The target was the MPN domain of UPF0758 protein SZO_09140 from Streptococcus equi subsp. zooepidemicus.

Target sequence: PVLSSAQVAEKMMIELGDKQQEHLVAIYLDSQNKIIEEKTIFIGTVRKSIAEPREILYYACKNMATSLIVVHNHPSGLTKPSANDYHFTEKIKRSCDYLGLICLDHIIVSKHGYYSFREKSDL

Starting nanobody, numbered sequentially: QVQLVESGGGLVQAGGSLRLSCAASGFTSIPILMGWYRQAPGKQRELVAAISKDGDTLYADFVEGRFTISRGNAKNTVYLQMNSLSVEDTAVYYCATRKRISDDRAIVYWGQGTQVTVSS

Predicted complex (target, then binder):
């Protein structure tokens, strides 16, 4: 089971840190915080994540998930959230609340580090 | 307490129709997302359809336009209209919803299920 944001971040730094495009991944968890699925939702220059909330939430229903973590990488190597990252986080959390899901965290990863919205009290 | 009650299942000939109902009670607020799932013998439970509080719908690919999920006026009841049924639709149909119990925990509630049997 997932026990911390750092645990997820370390894993995803390995999986996404070297990617040259932004990848948006949703990690779906059951009520015991076991990962059910990691789903790559979008690849590319993503600035309009509005379309992604519906797709993210579809897979939550399909997996019977109770919570999710969203992760994306910054190919630049910088992990500080952009204004768009803050807007995306608000939208995903609101959508999860709307559907009775728990957005546990949004994590930005790079080759050398990560930013967790939950750890920084931004979630 | 929290309870989901399905009804409307039964025996129907292929090509026929059934309408399933699911009533939710014991929630302090209107359930935000309610869904229908089914499980045939020896198979894993799978999503059929889901509907949000505002009426947005999702359907599994195998539905192929044959089923329609809707929410009743009271919003704590959902329906599944199933048309053009085939033997492959034979299963126990469950409704389900999520209830948030804290800022970082939610649990899924399931009904007891209603049997749908499609004969050829």
């Amino acid at each position: 089971p997932v026990l911390s944001s750092a645990q997820v971040a370390e894993k995803m730094m390995i999986e996404l840190g070297d990617k040259q495009q932004e990848h948006l991944v949703a990690i779906y968890l059951d009520s015991q915080n076991k990962i059910i699925e990691e789903k790559t939702i979008f690849i590319g220059t993503v600035r309009k994540s509005i379309a992604e909330p519906r797709e993210i939430l579809y897979y939550a229903c399909k997996n019977m998930a109770t919570s999710l973590i969203v992760v994306h990488n910054h190919p630049s190597g910088l992990t500080k959230p952009s204004a768009n990252d803050y807007h995306f986080t608000e939208k995903i959390k609101r959508s999860c609340d709307y559907l009775g899901l728990i957005c546990l965290d949004h994590i930005i990863v790079s080759k050398h580090g990560y930013y967790s919205f939950r750890e920084k009290s931004d979630l | 307490q929290v309870q989901l009650v399905e009804s409307g299942g039964g025996l129907v000939q292929a090509g026929g129709s059934l309408r399933l109902s699911c009533a939710a009670s014991g929630f302090t607020s209107i359930p935000i997302l309610m869904g229908w799932y089914r499980q045939a013998p020896g198979k894993q439970r799978e999503l059929v359809a889901a509907i949000s509080k505002d009426g947005d719908t999702l359907y599994a690919d195998f539905v192929e336009g044959r089923f329609t999920i809707s929410r009743g006026n009271a919003k704590n009841t959902v329906y599944l209209q199933m048309n053009s049924l085939s033997v492959e639709d034979t299963a126990v149909y469950y409704c389900a919803t999520r209830k948030r119990i804290s800022d970082d925990r939610a649990i899924v509630y399931w009904g007891q299920g209603t049997q749908v049997t499609v004969s050829s």

Every structure and binding outcome here was computed rather than measured.

## Round 1: position 108

With V to S at position 108, the binder was predicted to bind worse. This CDR3 valine had grazed the target's M64 and T66, while the serine variant could not be placed reliably. A hydroxyl may have suited that spot poorly. The starting design remained the baseline.

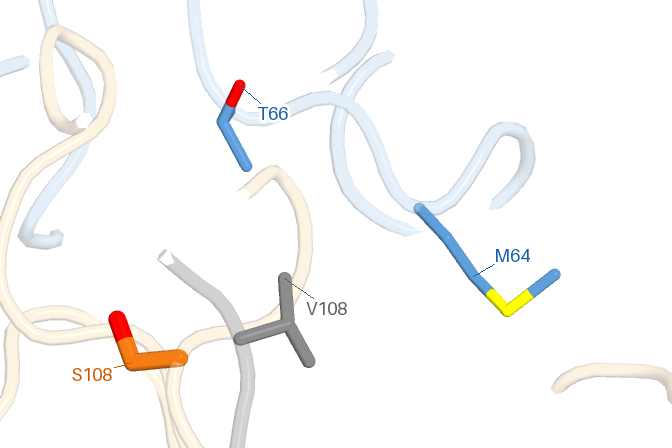
V to S at position 108, overlaid on the baseline pose, with the old side chain gray, the new orange, and target M64 and T66 blue. Dashes in these pictures mark polar contacts in a single prediction; only those that persist from model to model count as bonds in the text.

## Round 2: position 32

The I to R substitution at position 32 seemed to help predicted binding. In CDR1, isoleucine had rested against target Y98, L99 and G100. Arginine kept Y98 and L99 and hydrogen-bonded to the target's D97 backbone, probably benefiting from a long nonpolar stem with a polar tip. This became the baseline.

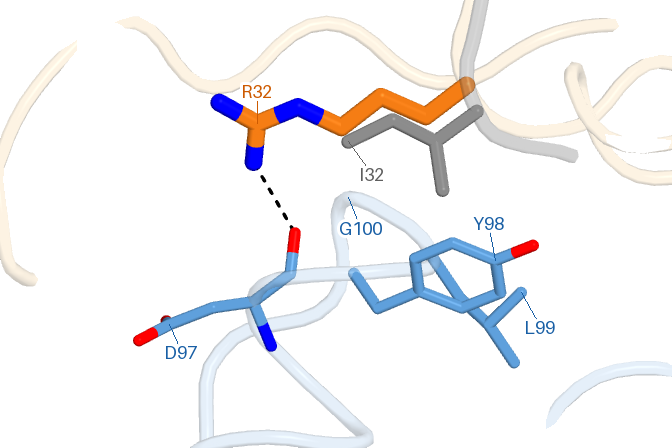
I to R at position 32, with target D97, Y98, L99 and G100.

## Round 3: position 33

The computed verdict on L to K at position 33 was much weaker binding. The CDR1 leucine had packed against target L99, and lysine left no dependable pose, plausibly because it brought charge into a hydrophobic contact. Leucine stayed.

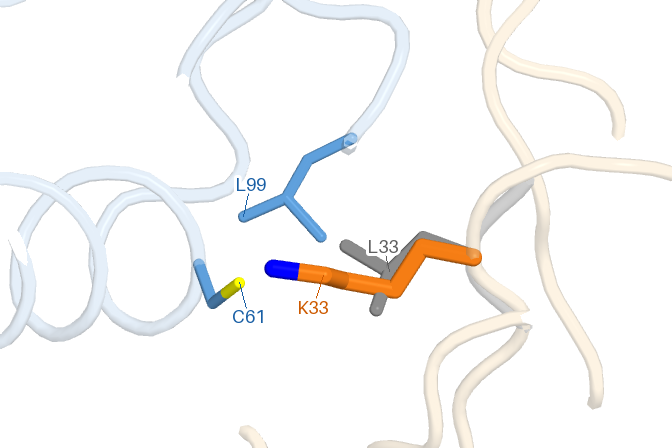
L to K at position 33, overlaid on the baseline pose, with target C61 and L99.

## Round 4: position 102

For S to I at position 102, the predicted consequence was a large loss. The CDR3 serine had only brushed target I102, which did not explain why the variant lacked a credible pose. Serine was retained.

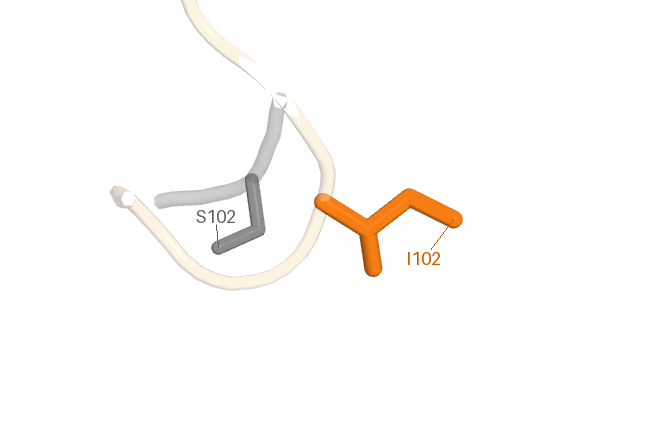
S to I at binder position 102.

## Round 5: position 98

Given R to E at position 98, the binder was expected to bind far worse. The CDR3 arginine had hydrogen-bonded to the backbone of target A60 and A65 and lain against L101. Glutamate, unable to donate such bonds, probably forfeited that anchor, and no reliable complex emerged. The baseline stood.

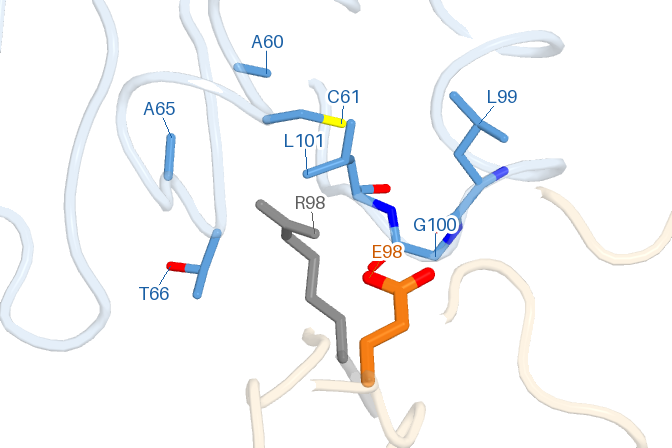
R to E at position 98, overlaid on the baseline pose, with target A60, A65 and L101.

## Round 6: position 33

Changing L to Y at position 33 appeared to hurt modelled binding severely. Leucine's contact with target L99 gave way to an uncertain pose, suggesting that the aromatic ring fitted badly. Leucine again stayed.

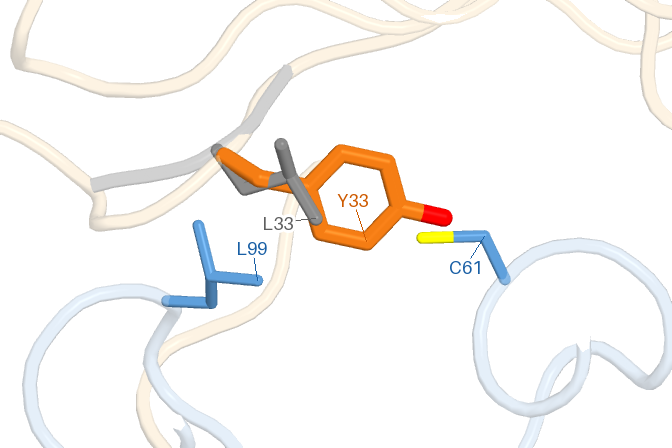
L to Y at position 33, overlaid on the baseline pose, with target C61 and L99.

## Round 7: position 57

The verdict on T to Y at position 57 was steady predicted binding. The CDR2 threonine's backbone had hydrogen-bonded to target R54, which tyrosine merely skimmed, so that bond seemed dispensable. The baseline was unchanged.

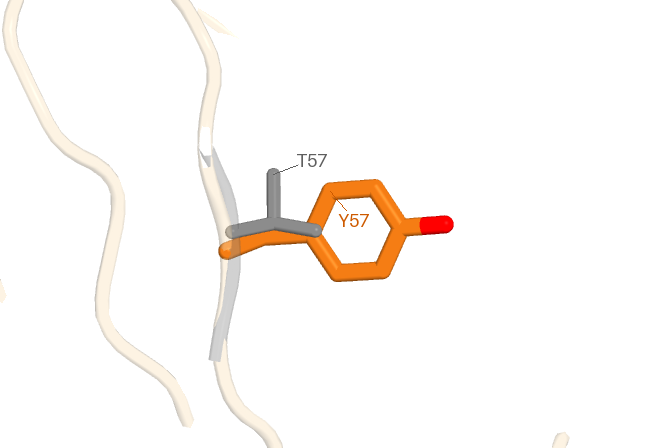
T to Y at binder position 57.

## Round 8: position 100

R to T at position 100 made little difference to predicted complex formation. The CDR3 arginine had formed a salt bridge with target D97 and packed against I102, but lay near positively charged K93. Threonine hardly reached target G100 and I102, while binder R32 gained packing against G100. Losses and gains may have cancelled. Arginine was kept.

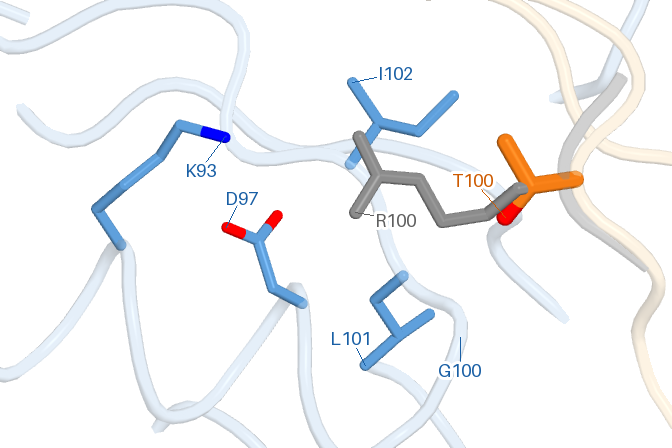
R to T at position 100, with target K93, D97, G100 and I102.

## Round 9: positions 59 and 103

With Y to M at position 59 and D to P at position 103, the binder was predicted to bind far better. Before and after, position 59 in CDR2 only grazed target Y58, as did position 103 in CDR3 with target I102, so contacts offered no explanation. Proline might have stiffened the loop, but neither substitution was tested alone. Both entered the baseline.

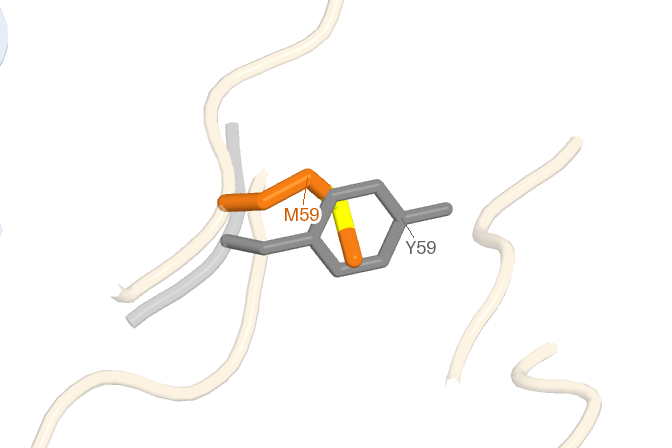
Y to M at binder position 59.

## Round 10: position 106

The A to L substitution at position 106 seemed to hurt predicted binding. The CDR3 alanine had sat against target T66, and leucine also reached L101 and I102. The wider contact may have come with crowding. Alanine remained.

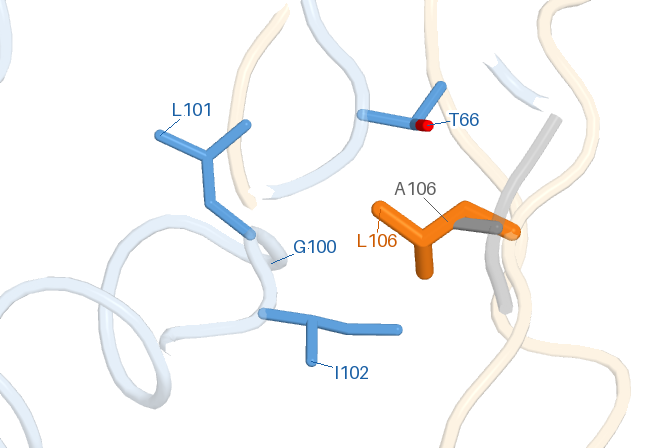
A to L at position 106, with target T66, L101 and I102.

## Round 11: positions 100 and 104

The computed verdict on R to G at position 100 with D to P at position 104 was much weaker binding. Arginine had paired with target D97, bonded to the L101 backbone and touched I102. The CDR3 aspartate had met target L104 and formed a salt bridge with R118. No trustworthy pose remained, and neither substitution could be blamed separately. Both were dropped.

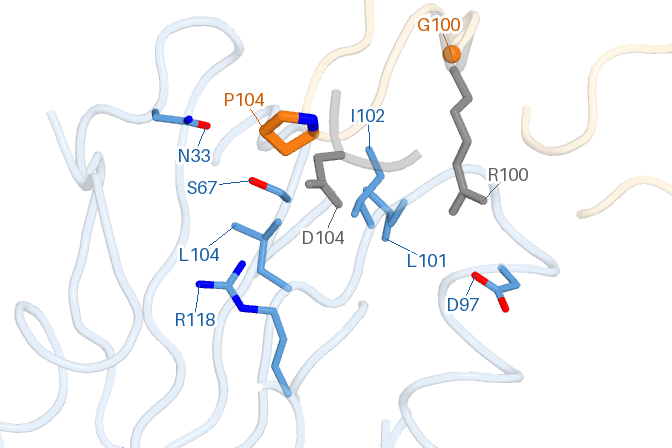
R to G at position 100 and D to P at position 104, with target D97, L101, I102, L104 and R118.

## Round 12: position 33

For L to T at position 33, the modelled consequence was a large loss. Threonine still touched target L99, and binder R98 gained contact with target G100. However, binder R32 left L99, and binder S52 and D54 lost their hydrogen bonds to target Y98. Leucine, which was kept, apparently helped seat the surrounding interface.

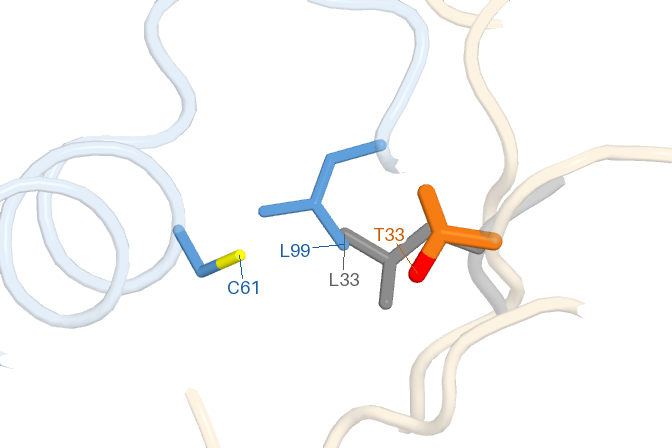
L to T at position 33, with target C61 and L99.

## Round 13: position 32

Given R to V at position 32, the binder was expected to bind worse. Valine packed against target Y98 and L99 but lacked arginine's hydrogen bond to the D97 backbone, the likely cost. The baseline held.

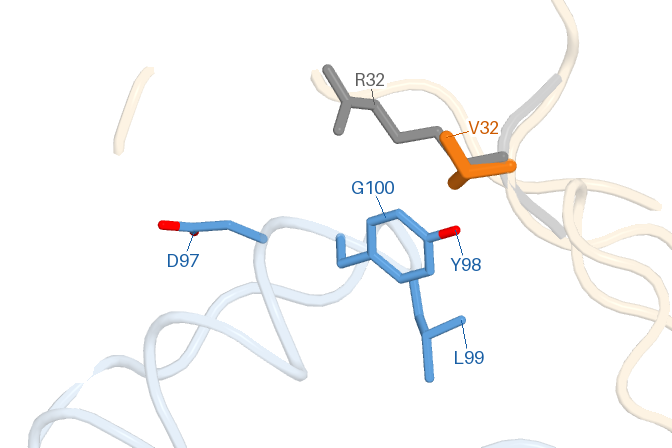
R to V at position 32, with target D97, Y98 and L99.

## Round 14: position 108

Changing V to A at position 108 appeared to help modelled binding. Where valine had brushed target M64 and T66, alanine's backbone hydrogen-bonded to target S31. Binder A96 and R98 gained packing against target M64, and binder L58 shifted from target R54 to C61. Binder L47 lost target Y58, and binder T57 its bond to R54. The small nonpolar side chain perhaps let the binder settle more favorably. This became the baseline.

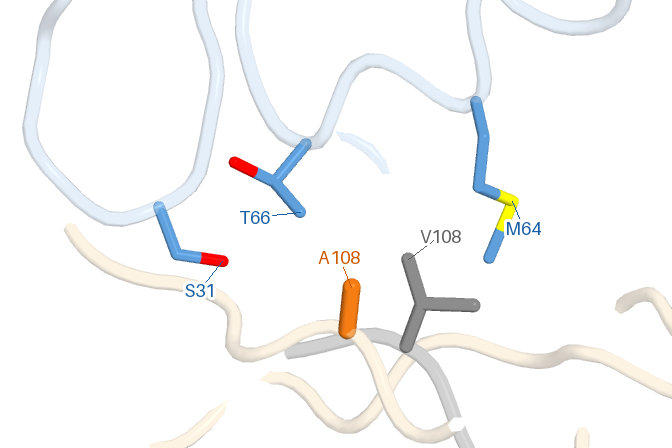
V to A at position 108, with target S31, M64 and T66.

## Round 15: position 32

The verdict on R to Y at position 32 was weaker predicted binding. Tyrosine retained contact with target G100 but lost L99 and the D97 backbone bond, again suggesting that arginine's polar reach mattered. Arginine stayed.

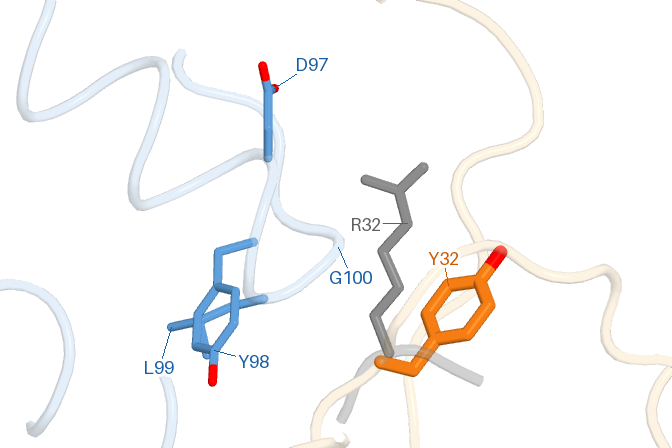
R to Y at position 32, with target D97, L99 and G100.

## Round 16: positions 97 and 106

T to V at position 97 with A to Y at position 106 brought a predicted loss. Either residue at CDR3 position 97 scarcely met target M64. Tyrosine spread beyond target I102 to T66, G100 and L101, while binder R100 lost its packing against G100 and I102 and its proximity to K93. Binder A108 gained contact with target M64. Crowding was plausible, though the substitutions were not separated. Neither was kept.

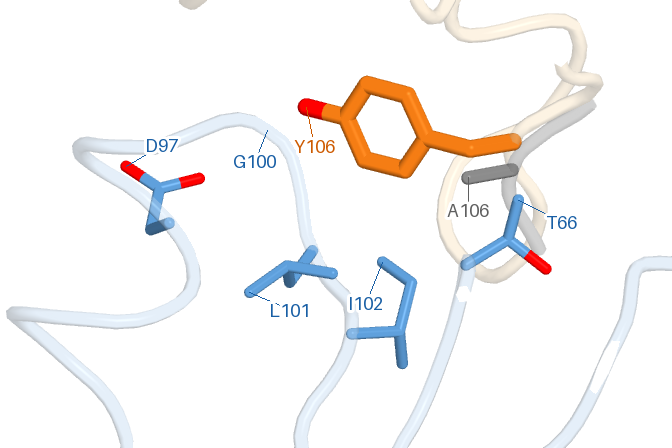
A to Y at position 106, with target T66, G100, L101 and I102.

## Round 17: position 100

With R to Y at position 100, the binder was predicted to bind far worse. Arginine had paired with target D97 and lain against G100 and I102, whereas tyrosine yielded no convincing pose. Since threonine had been tolerated earlier, ring bulk seemed a likelier cause than lost charge. The baseline stood.

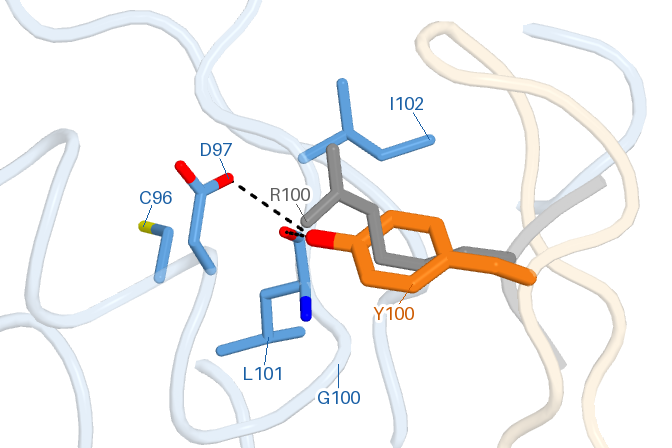
R to Y at position 100, with target D97, G100 and I102.

## Round 18: position 105

The R to K substitution at position 105 seemed to do little to predicted binding. Both CDR3 side chains skimmed target I102, and lysine also brushed S31. Binder A106 traded its I102 packing for a backbone hydrogen bond to S31, apparently an even exchange. Arginine was retained.

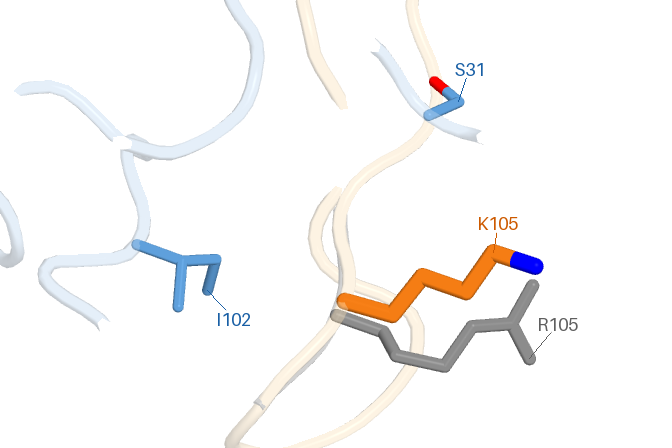
R to K at position 105, with target S31 and I102.

## What the predictions favored

The best design came from round 14 and was predicted to bind far better than the start. It carried R32, M59, P103 and A108, and its interface was modelled with confidence.

Final sequence: QVQLVESGGGLVQAGGSLRLSCAASGFTSIPRLMGWYRQAPGKQRELVAAISKDGDTLMADFVEGRFTISRGNAKNTVYLQMNSLSVEDTAVYYCATRKRISPDRAIAYWGQGTQVTVSS

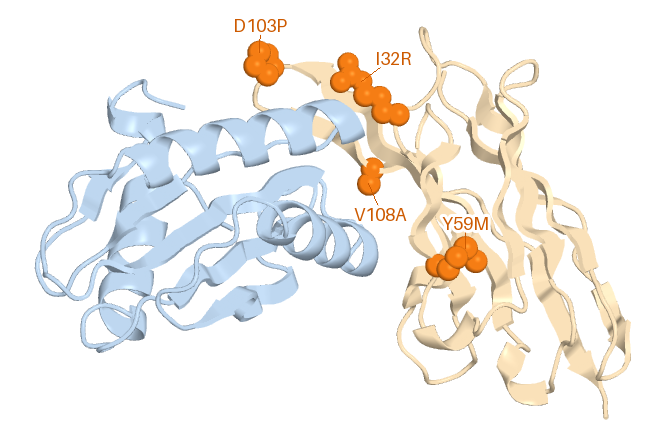
The final complex, with the target pale blue, the binder pale orange, and side chains differing from the start as orange spheres.

The predictions favored leucine at binder position 33 against target L99, with arginines at 32 and 98 reaching the target backbone at D97 and at A60 and A65, respectively. Around them, polar binder residues S52, D54 and D56 bonded to target Y98, framework Y37, L47 and W110 covered target C61, K62 and M64, and binder D104 paired with target R118, though none of these was varied alone.

Alanine was preferred at binder positions 106 and 108, and M59 and P103 as a pair, while position 100 accepted arginine or threonine. The choices to avoid were lysine, tyrosine or threonine at 33, charge reversal at 98, tyrosine at 100, isoleucine at 102, bulk at 106, serine at 108, and glycine at 100 combined with proline at 104.